# Substitutions in a minibinder against ribosomal protein uS10

The target was the bacterial small ribosomal subunit protein uS10.

Target sequence: MATKVPKKTKTSSKAKAAEEATAKLRIRVMAYESKILDLSVKQIIDTALRYDAKIQGPIPLPTEIKKYTVNRAAFVYKNAREQFEMRIHKRLIDILNPSAKVIEALTNMSLPSGVNIDVKMI

Starting minibinder: NDDEELEELEDELYDLVQDFIKKVERYLGPEMADEVLARIQAIINEMDAEEAIERIRELYDEILGQ

This is the structural model for those sequences.
């Protein structure tokens, strides 16, 4: 059933025989502090490399800025409204053809608080 | 939904950057790829995702021709 035409896949990747698909596990890492973000990215990469995964990235993404306006009093005067902004720093990492071991390891990872991870398969 | 549109733009930006850098390294060598990556990072630091995509596509055409 899998009637794949073997392309001249160069040797570097060592594609697994059971899966020639070019699946990617895309990990989007977000945090309000870039230091915590970079630490978490390092942990993800270290974990993936421990299980011999191939990685693309990390690539920084533009920082998302969310602005919030707060009313101070019911009877508003001159500069009663204030704006606050929250900066969300983001990185994106692809893990190429991830094995079941890599996926399990990343799922069981413990990351610092304040870090949000969005994972999807491409 | 603005958050979903942003995520799509970010995915597009990432794919563009990866394709761009891979081709630059292949056709122009690793030193040029490092230079281009630095220019891309500056663009990403200064612009939102939509603007960055436009600027990086212009750079892509400039460096790789067409």
């Amino acid at each position: 059933m899998a009637t794949k035409v073997p392309k001249k896949t160069k040797t570097s990747s060592k594609a697994k025989a059971a899966e020639e698909a070019t699946a990617k596990l895309r990990i989007r890492v977000m945090a309000y502090e870039s230091k915590i973000l970079d630490l978490s990215v390092k942990q993800i990469i270290d974990t993936a490399l421990r299980y011999d995964a191939k990685i693309q990235g990390p690539i920084p993404l533009p920082t998302e800025i969310k602005k919030y306006t707060v009313n101070r009093a019911a009877f508003v005067y001159k500069n009663a409204r204030e704006q606050f902004e929250m900066r969300i720093h983001k990185r994106l990492i692809d893990i190429l053809n991830p094995s079941a071991k890599v996926i399990e390891a990343l799922t069981n990872m413990s990351l610092p608080s304040g870090v949000n991870i969005d994972v999807k398969m491409i | 939904n603005d958050d979903e549109e942003l995520e799509e733009l970010e995915d597009e930006l990432y794919d563009l950057v990866q394709d761009f850098i891979k081709k630059v390294e292949r056709y122009l060598g690793p030193e040029m790829a490092d230079e281009v990556l630095a220019r891309i990072q500056a663009i990403i630091n200064e612009m939102d995702a939509e603007e960055a995509i436009e600027r990086i596509r212009e750079l892509y055409d400039e460096i790789l021709g067409q």

Every structure and binding outcome here was computed, not measured.

## Trial 1: D11→W

D11→W was predicted to weaken binding greatly. In the binder's first helix, D11 had formed salt bridges with target R26 and K120. Tryptophan is bulky and uncharged, so it probably suited these basic partners poorly, and the variant could not be placed reliably.

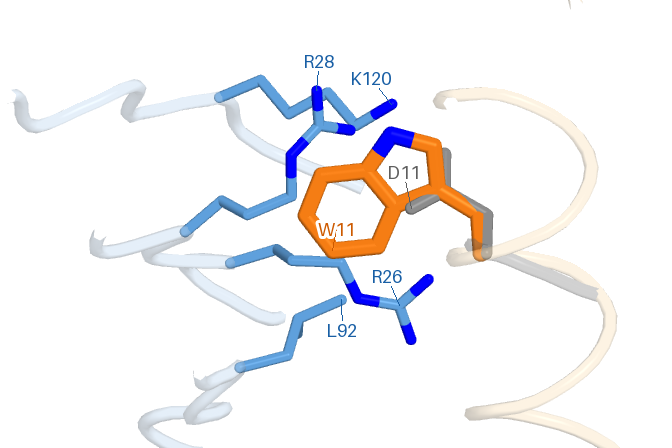
D11→W overlaid on the earlier pose near target R26 and K120, with the old side chain gray, the new one orange and target residues blue. Throughout, dashed lines are the polar contacts of just the one model drawn; only those that persist from model to model count as bonds in the text.

## Trial 2: E7→D, E10→L and Y14→N

Predicted affinity was far lower, and the binding mode became uncertain. Binder E7 had paired with target R28, and E10 with R28 and K90. Y14 had rested against target R26, I59, L92 and D94, hydrogen-bonding to the backbone of Q56 and D94. Reduced reach, lost charge or the missing ring could each have mattered.

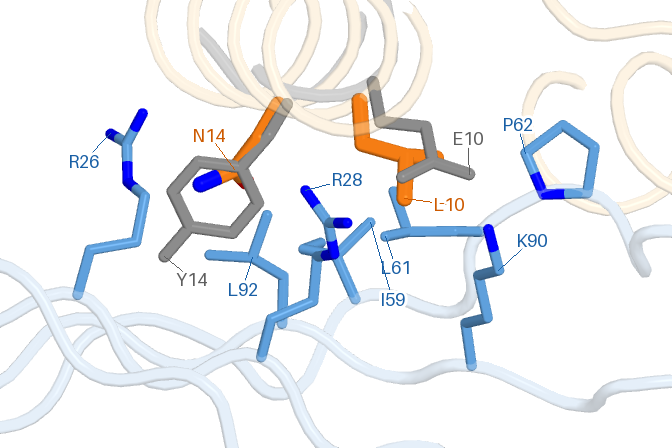
Y14→N and E10→L overlaid on the earlier pose near target R28, I59, K90 and L92.

## Trial 3: D3→Y, E7→L and D48→E

This variant was predicted to bind worse. Binder Y3 removed a like-charge pairing with target E64 but found no lasting contact, and loop residue 48 still only grazed target P62. L7 lay against target R28 without the salt bridge, a plausible cost. Binder L6 also lost contact with target E64, and E10 its close fit against K90.

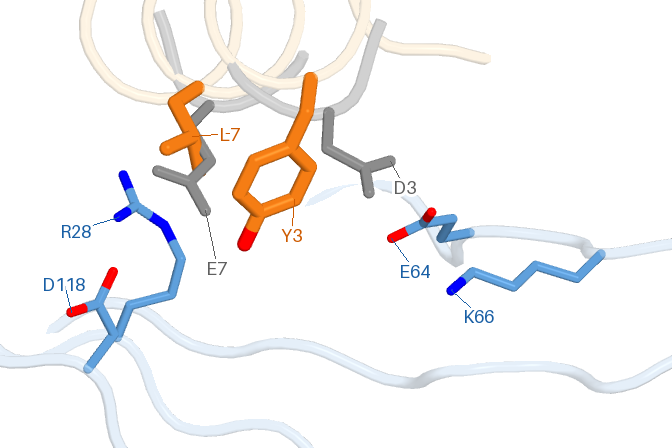
E7→L and D3→Y with target R28, E64, K66 and D118.

## Trial 4: D15→T

D15→T was computed to be strongly unfavorable. Binder D15, one helical turn beyond D11, had also formed a salt bridge with target R26. Neutral threonine cannot replace that bond, which may explain why no dependable complex emerged.

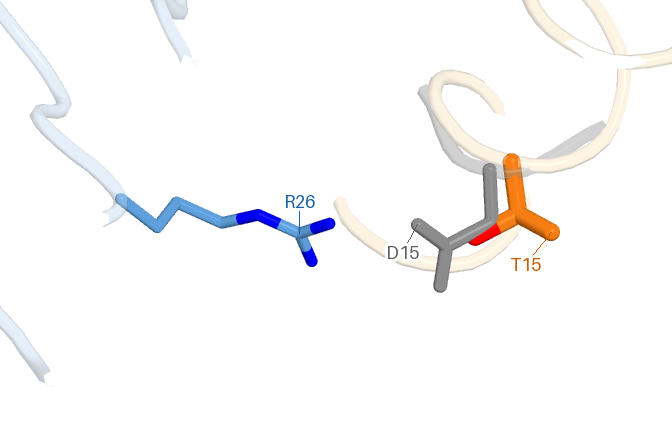
D15→T beside target R26.

## Trial 5: E7→F

Predicted affinity was lower with E7→F. The binder's new phenylalanine lay against target R28 and D118, with a backbone hydrogen bond to R28. The salt bridge apparently outweighed these contacts, even though glutamate put a negative charge near D118.

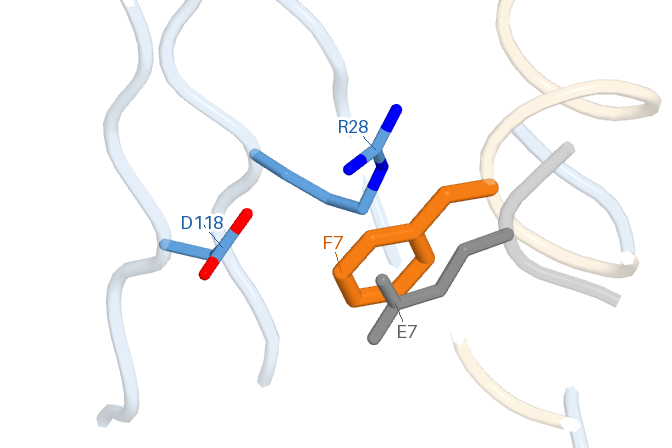
E7→F with target R28 and D118.

## Trial 6: E7→W and Y14→R

The pair was predicted to bind much worse, with no trustworthy placement. Binder position 7 again lost its charge pairing with target R28. Arginine at 14 replaced the ring beside target I59 and L92 with a positive charge that R26 might repel.

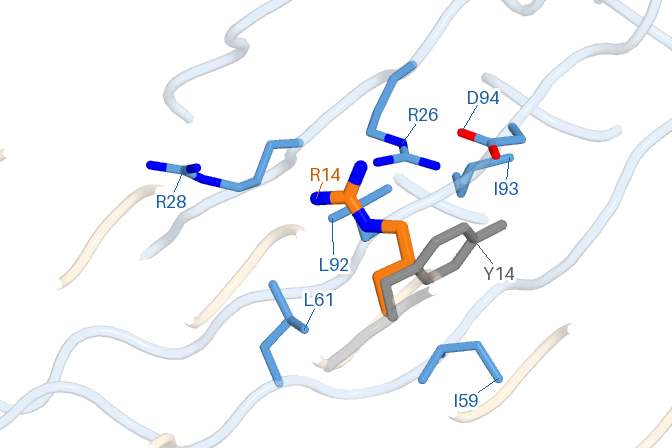
Y14→R overlaid on the earlier pose near target R26, I59, L92 and D94.

## Trial 7: L13→M and M47→W

These substitutions were predicted to weaken binding sharply. Binder L13 had sat against target P62, which M47, in a binder loop, only brushed. A more flexible chain at 13 or a larger one at 47 may have spoiled that fit, but the pose was too uncertain to tell.

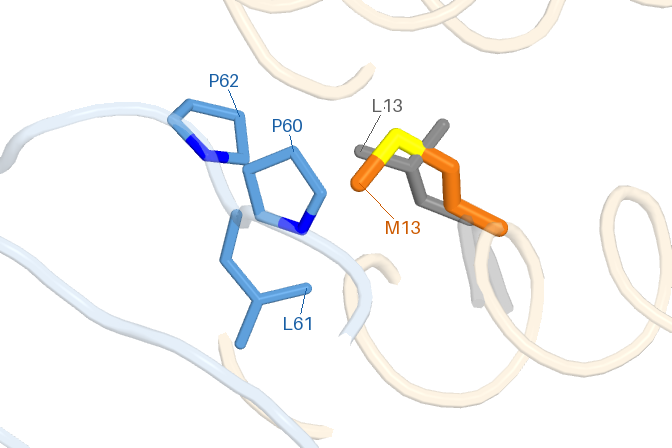
L13→M near target P60, L61 and P62.

## Trial 8: Q18→V

Q18→V was predicted to strengthen binding, and the variant became the reference, the design on which further trials were built. Binder Q18 had skimmed target Q56, G57 and I59, while valine skimmed only Q56 and I59. A compact nonpolar group may suit the neighborhood of I59, though such faint contacts do not explain the gain.

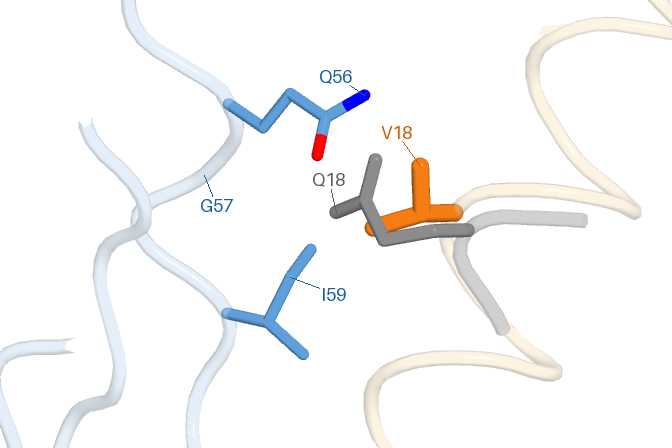
Q18→V with target Q56, G57 and I59.

## Trial 9: E25→M, V36→S and Q41→L

Predicted affinity fell below that of the reference. The binder adopted a different pose, with the previously unengaged position 25 against target Y32 and M86, and position 41 against target Y68 instead of near P60. Position 36 made no lasting contact in either pose. The added nonpolar side chains may have encouraged this alternative fit.

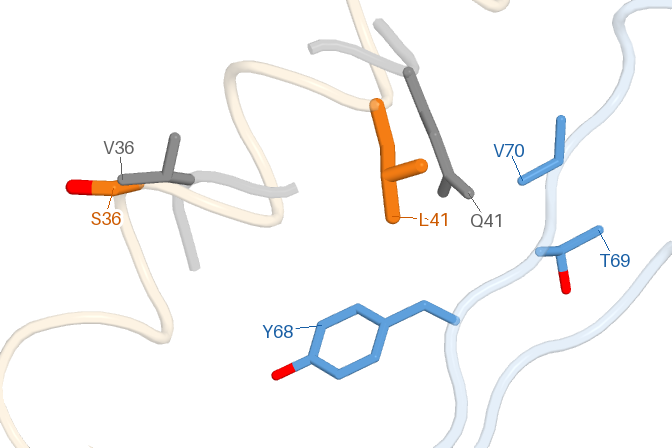
Q41→L and V36→S with target Y68, T69 and V70, the old binder overlaid on the new pose.

## Trial 10: E10→K, Y14→N and D48→P

The combination was computed to be highly unfavorable and gave no reliable pose. Lysine reversed the binder charge that had paired with target R28 and K90, while asparagine removed the ring at 14. Proline may also have constrained the binder loop near target P62.

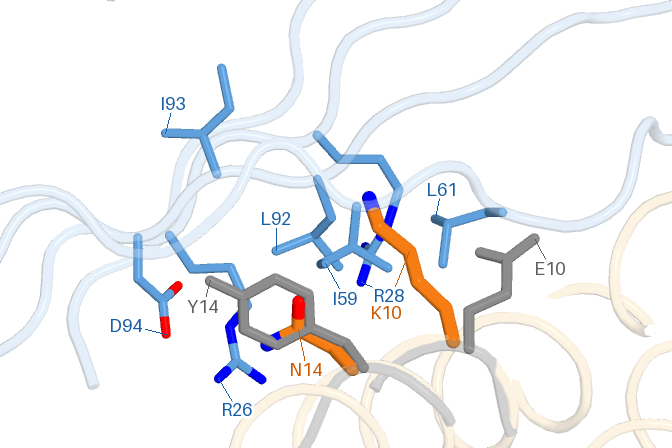
Y14→N and E10→K overlaid on the earlier pose near target R28, I59, L61 and L92.

## Trial 11: Q41→L and E46→R

This pair was predicted to bind better and was carried into the reference. In the binder's second helix, L41 settled against target P60, which glutamine had only grazed, while binder I44 lost contact with that proline. Position 46 had no lasting target contact before or after. Leucine against the nonpolar proline ring is a plausible explanation, but it was never tested alone, and trial 9 had included it with the opposite outcome.

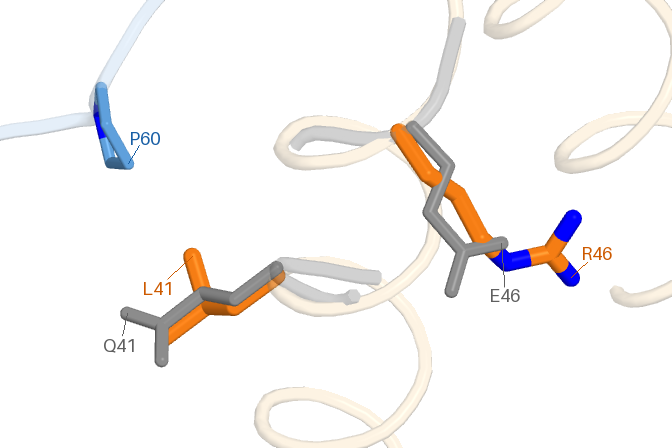
Q41→L and E46→R with target P60.

## Trial 12: A49→V

Predicted affinity was essentially unchanged by A49→V, so the reference kept alanine. In the binder's third helix, valine made fuller contact with target P62 than alanine had, apparently to little benefit.

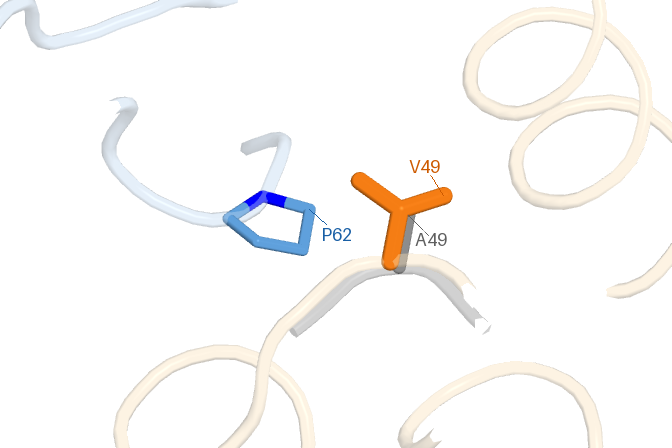
A49→V beside target P62.

## Trial 13: E7→Y, V18→A and I44→V

The variant was predicted to bind far worse. Binder Y7 hydrogen-bonded to target R28 and D118, and both A18 and Y14 made new interactions with target Q56. V44 kept target L61 and P62, adding P60 and a backbone hydrogen bond with T63. These gains evidently did not offset the changes, of which the lost R28 salt bridge was one likely cost.

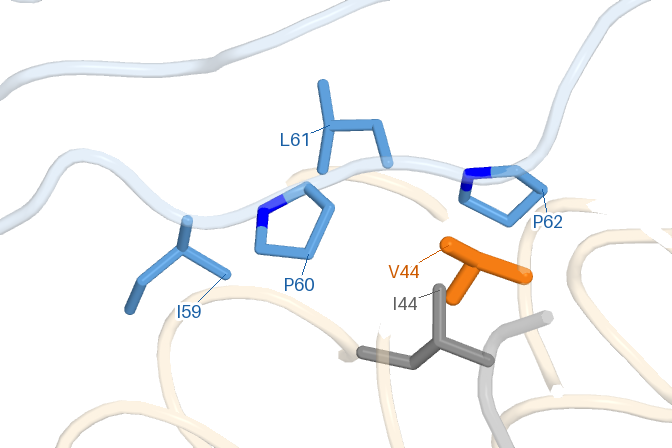
I44→V with target I59, P60, L61 and P62.

## Trial 14: L6→Y, E10→M and Y14→F

Predicted affinity dropped steeply, and the binder's placement was unclear. Tyrosine enlarged binder position 6 beside target E64, and methionine removed the charge facing target R28 and K90. Phenylalanine kept the ring at 14 but lacked the hydroxyl for bonding to the target backbone. Their separate effects remained unresolved.

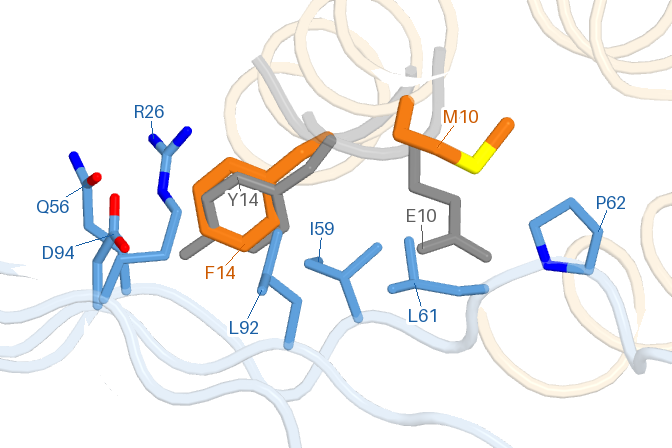
Y14→F and E10→M near target R26, Q56, L61 and D94.

## Trial 15: D11→Y and Y14→R

Together these were computed to be very unfavorable, leaving no credible pose. In the reference, binder D11 bridged to target R26, R28 and K120. Removing that acid while adding a positive charge at 14 probably made a poor match for this basic patch.

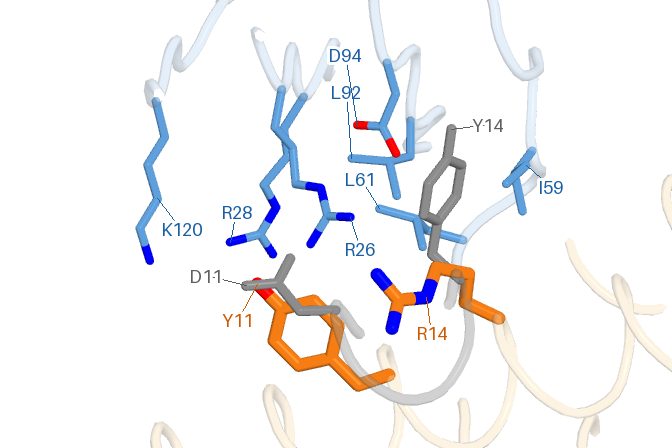
Y14→R and D11→Y near target R26, R28, L92 and K120.

## Trial 16: E7→D and V17→W

A large loss in affinity was predicted, with no well-defined complex. Aspartate kept the binder's charge but had less reach toward target R28. Tryptophan may have been too big for the spot where binder V17 met target I59.

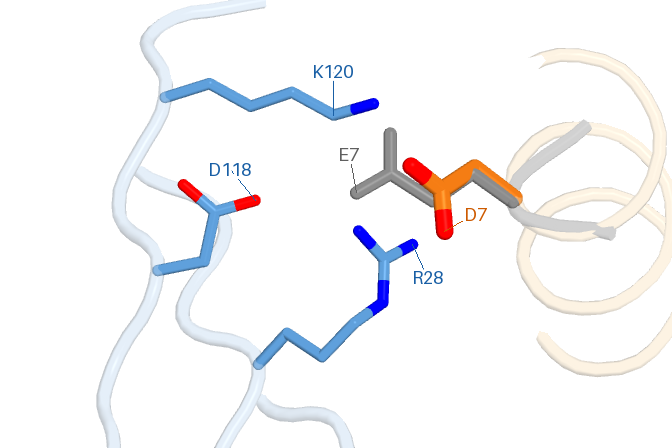
E7→D overlaid on the earlier pose near target R28, D118 and K120.

## Trial 17: L6→W and I44→W

These tryptophans were predicted to weaken binding substantially. Binder position 6 left target E64 and spread over R26, R28, L92 and D118 through K120. W44 covered target P60 through P62 and hydrogen-bonded to the P60 backbone. Despite further gains elsewhere, binder E7 lost its close fit against target R28, suggesting that the bulk disturbed existing interactions.

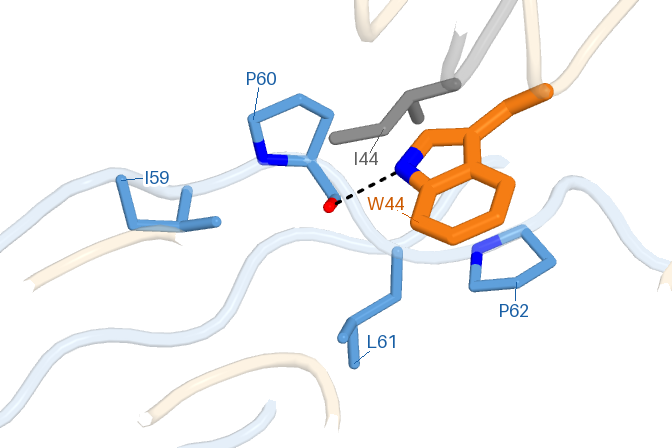
I44→W with target I59, P60, L61 and P62.

## Trial 18: E7→N, E10→D and V17→F

This set was predicted to bind much worse. Binder N7 still touched target R28, and the shorter D10 kept L61 and its salt bridge to K90, but neither formed a salt bridge with R28. F17 contacted target I59, as valine had. Losing the charge pairing around R28 seemed the likeliest cause.

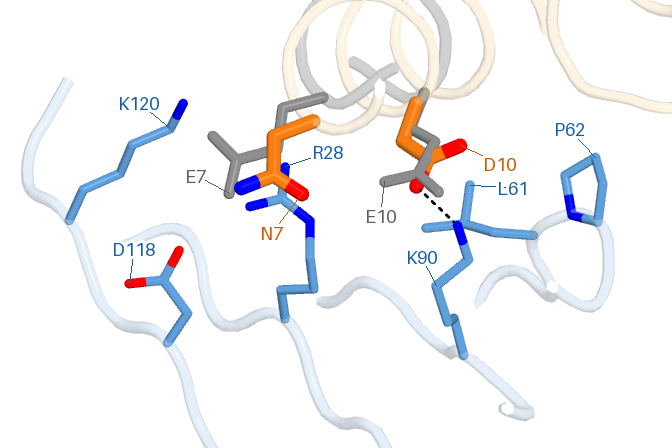
E10→D and E7→N near target R28, L61, K90 and D118.

## Trial 19: D2→E, L37→Y and M47→Y

Predicted affinity was higher, and these substitutions joined the reference. Binder Y37, in the second helix, lightly touched target P58, I59 and P60, where leucine had made no lasting contact. Position 47 still just brushed target P62, and position 2 stayed unengaged. These slight contacts do not clearly explain the gain.

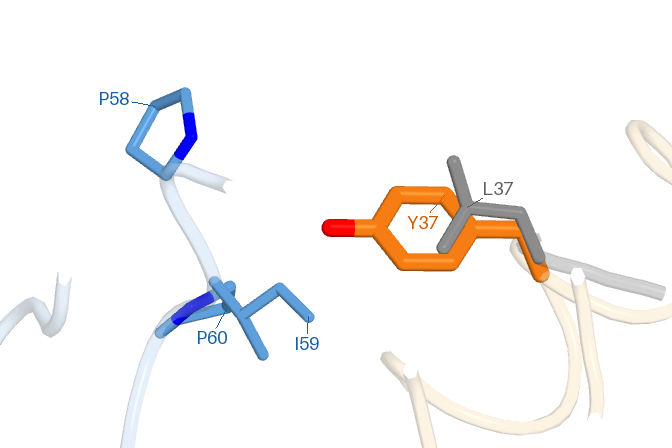
L37→Y with target P58, I59 and P60.

## The final design

The best design carried D2→E, Q18→V, L37→Y, Q41→L, E46→R and M47→Y. It was predicted to bind far better than the start, with a confidently modelled interface.

Final sequence: NEDEELEELEDELYDLVVDFIKKVERYLGPEMADEVYARILAIINRYDAEEAIERIRELYDEILGQ

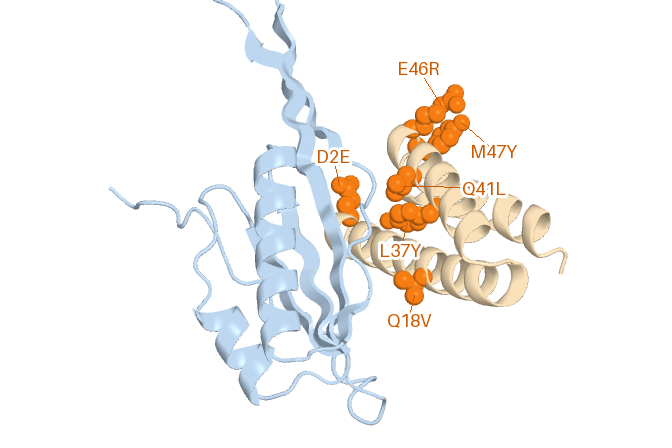
The final complex, with the target pale blue, the binder pale orange and side chains that differ from the start as orange spheres.

## What uS10 wants from a binder

The predictions favor an acidic first helix, with binder E7, E10, D11 and D15 facing target R26, R28, K90 and K120. Single substitutions support keeping the acids at 7, 11 and 15. They sit around Y14, whose ring meets target I59 and L92 while its hydroxyl can bond to the target backbone. Every variant that replaced E10 or Y14 was predicted to bind far worse, although neither was changed alone.

Along the target loop from I59 to P62, the models favor medium-sized nonpolar side chains at binder positions 13, 17, 41 and 44. The predicted gains came with changes around the edge of this interface, and only valine at 18 earned individual credit. The predictions argue against neutralizing the acids, shortening the glutamates or crowding the interface with tryptophan, even where doing so creates new contacts.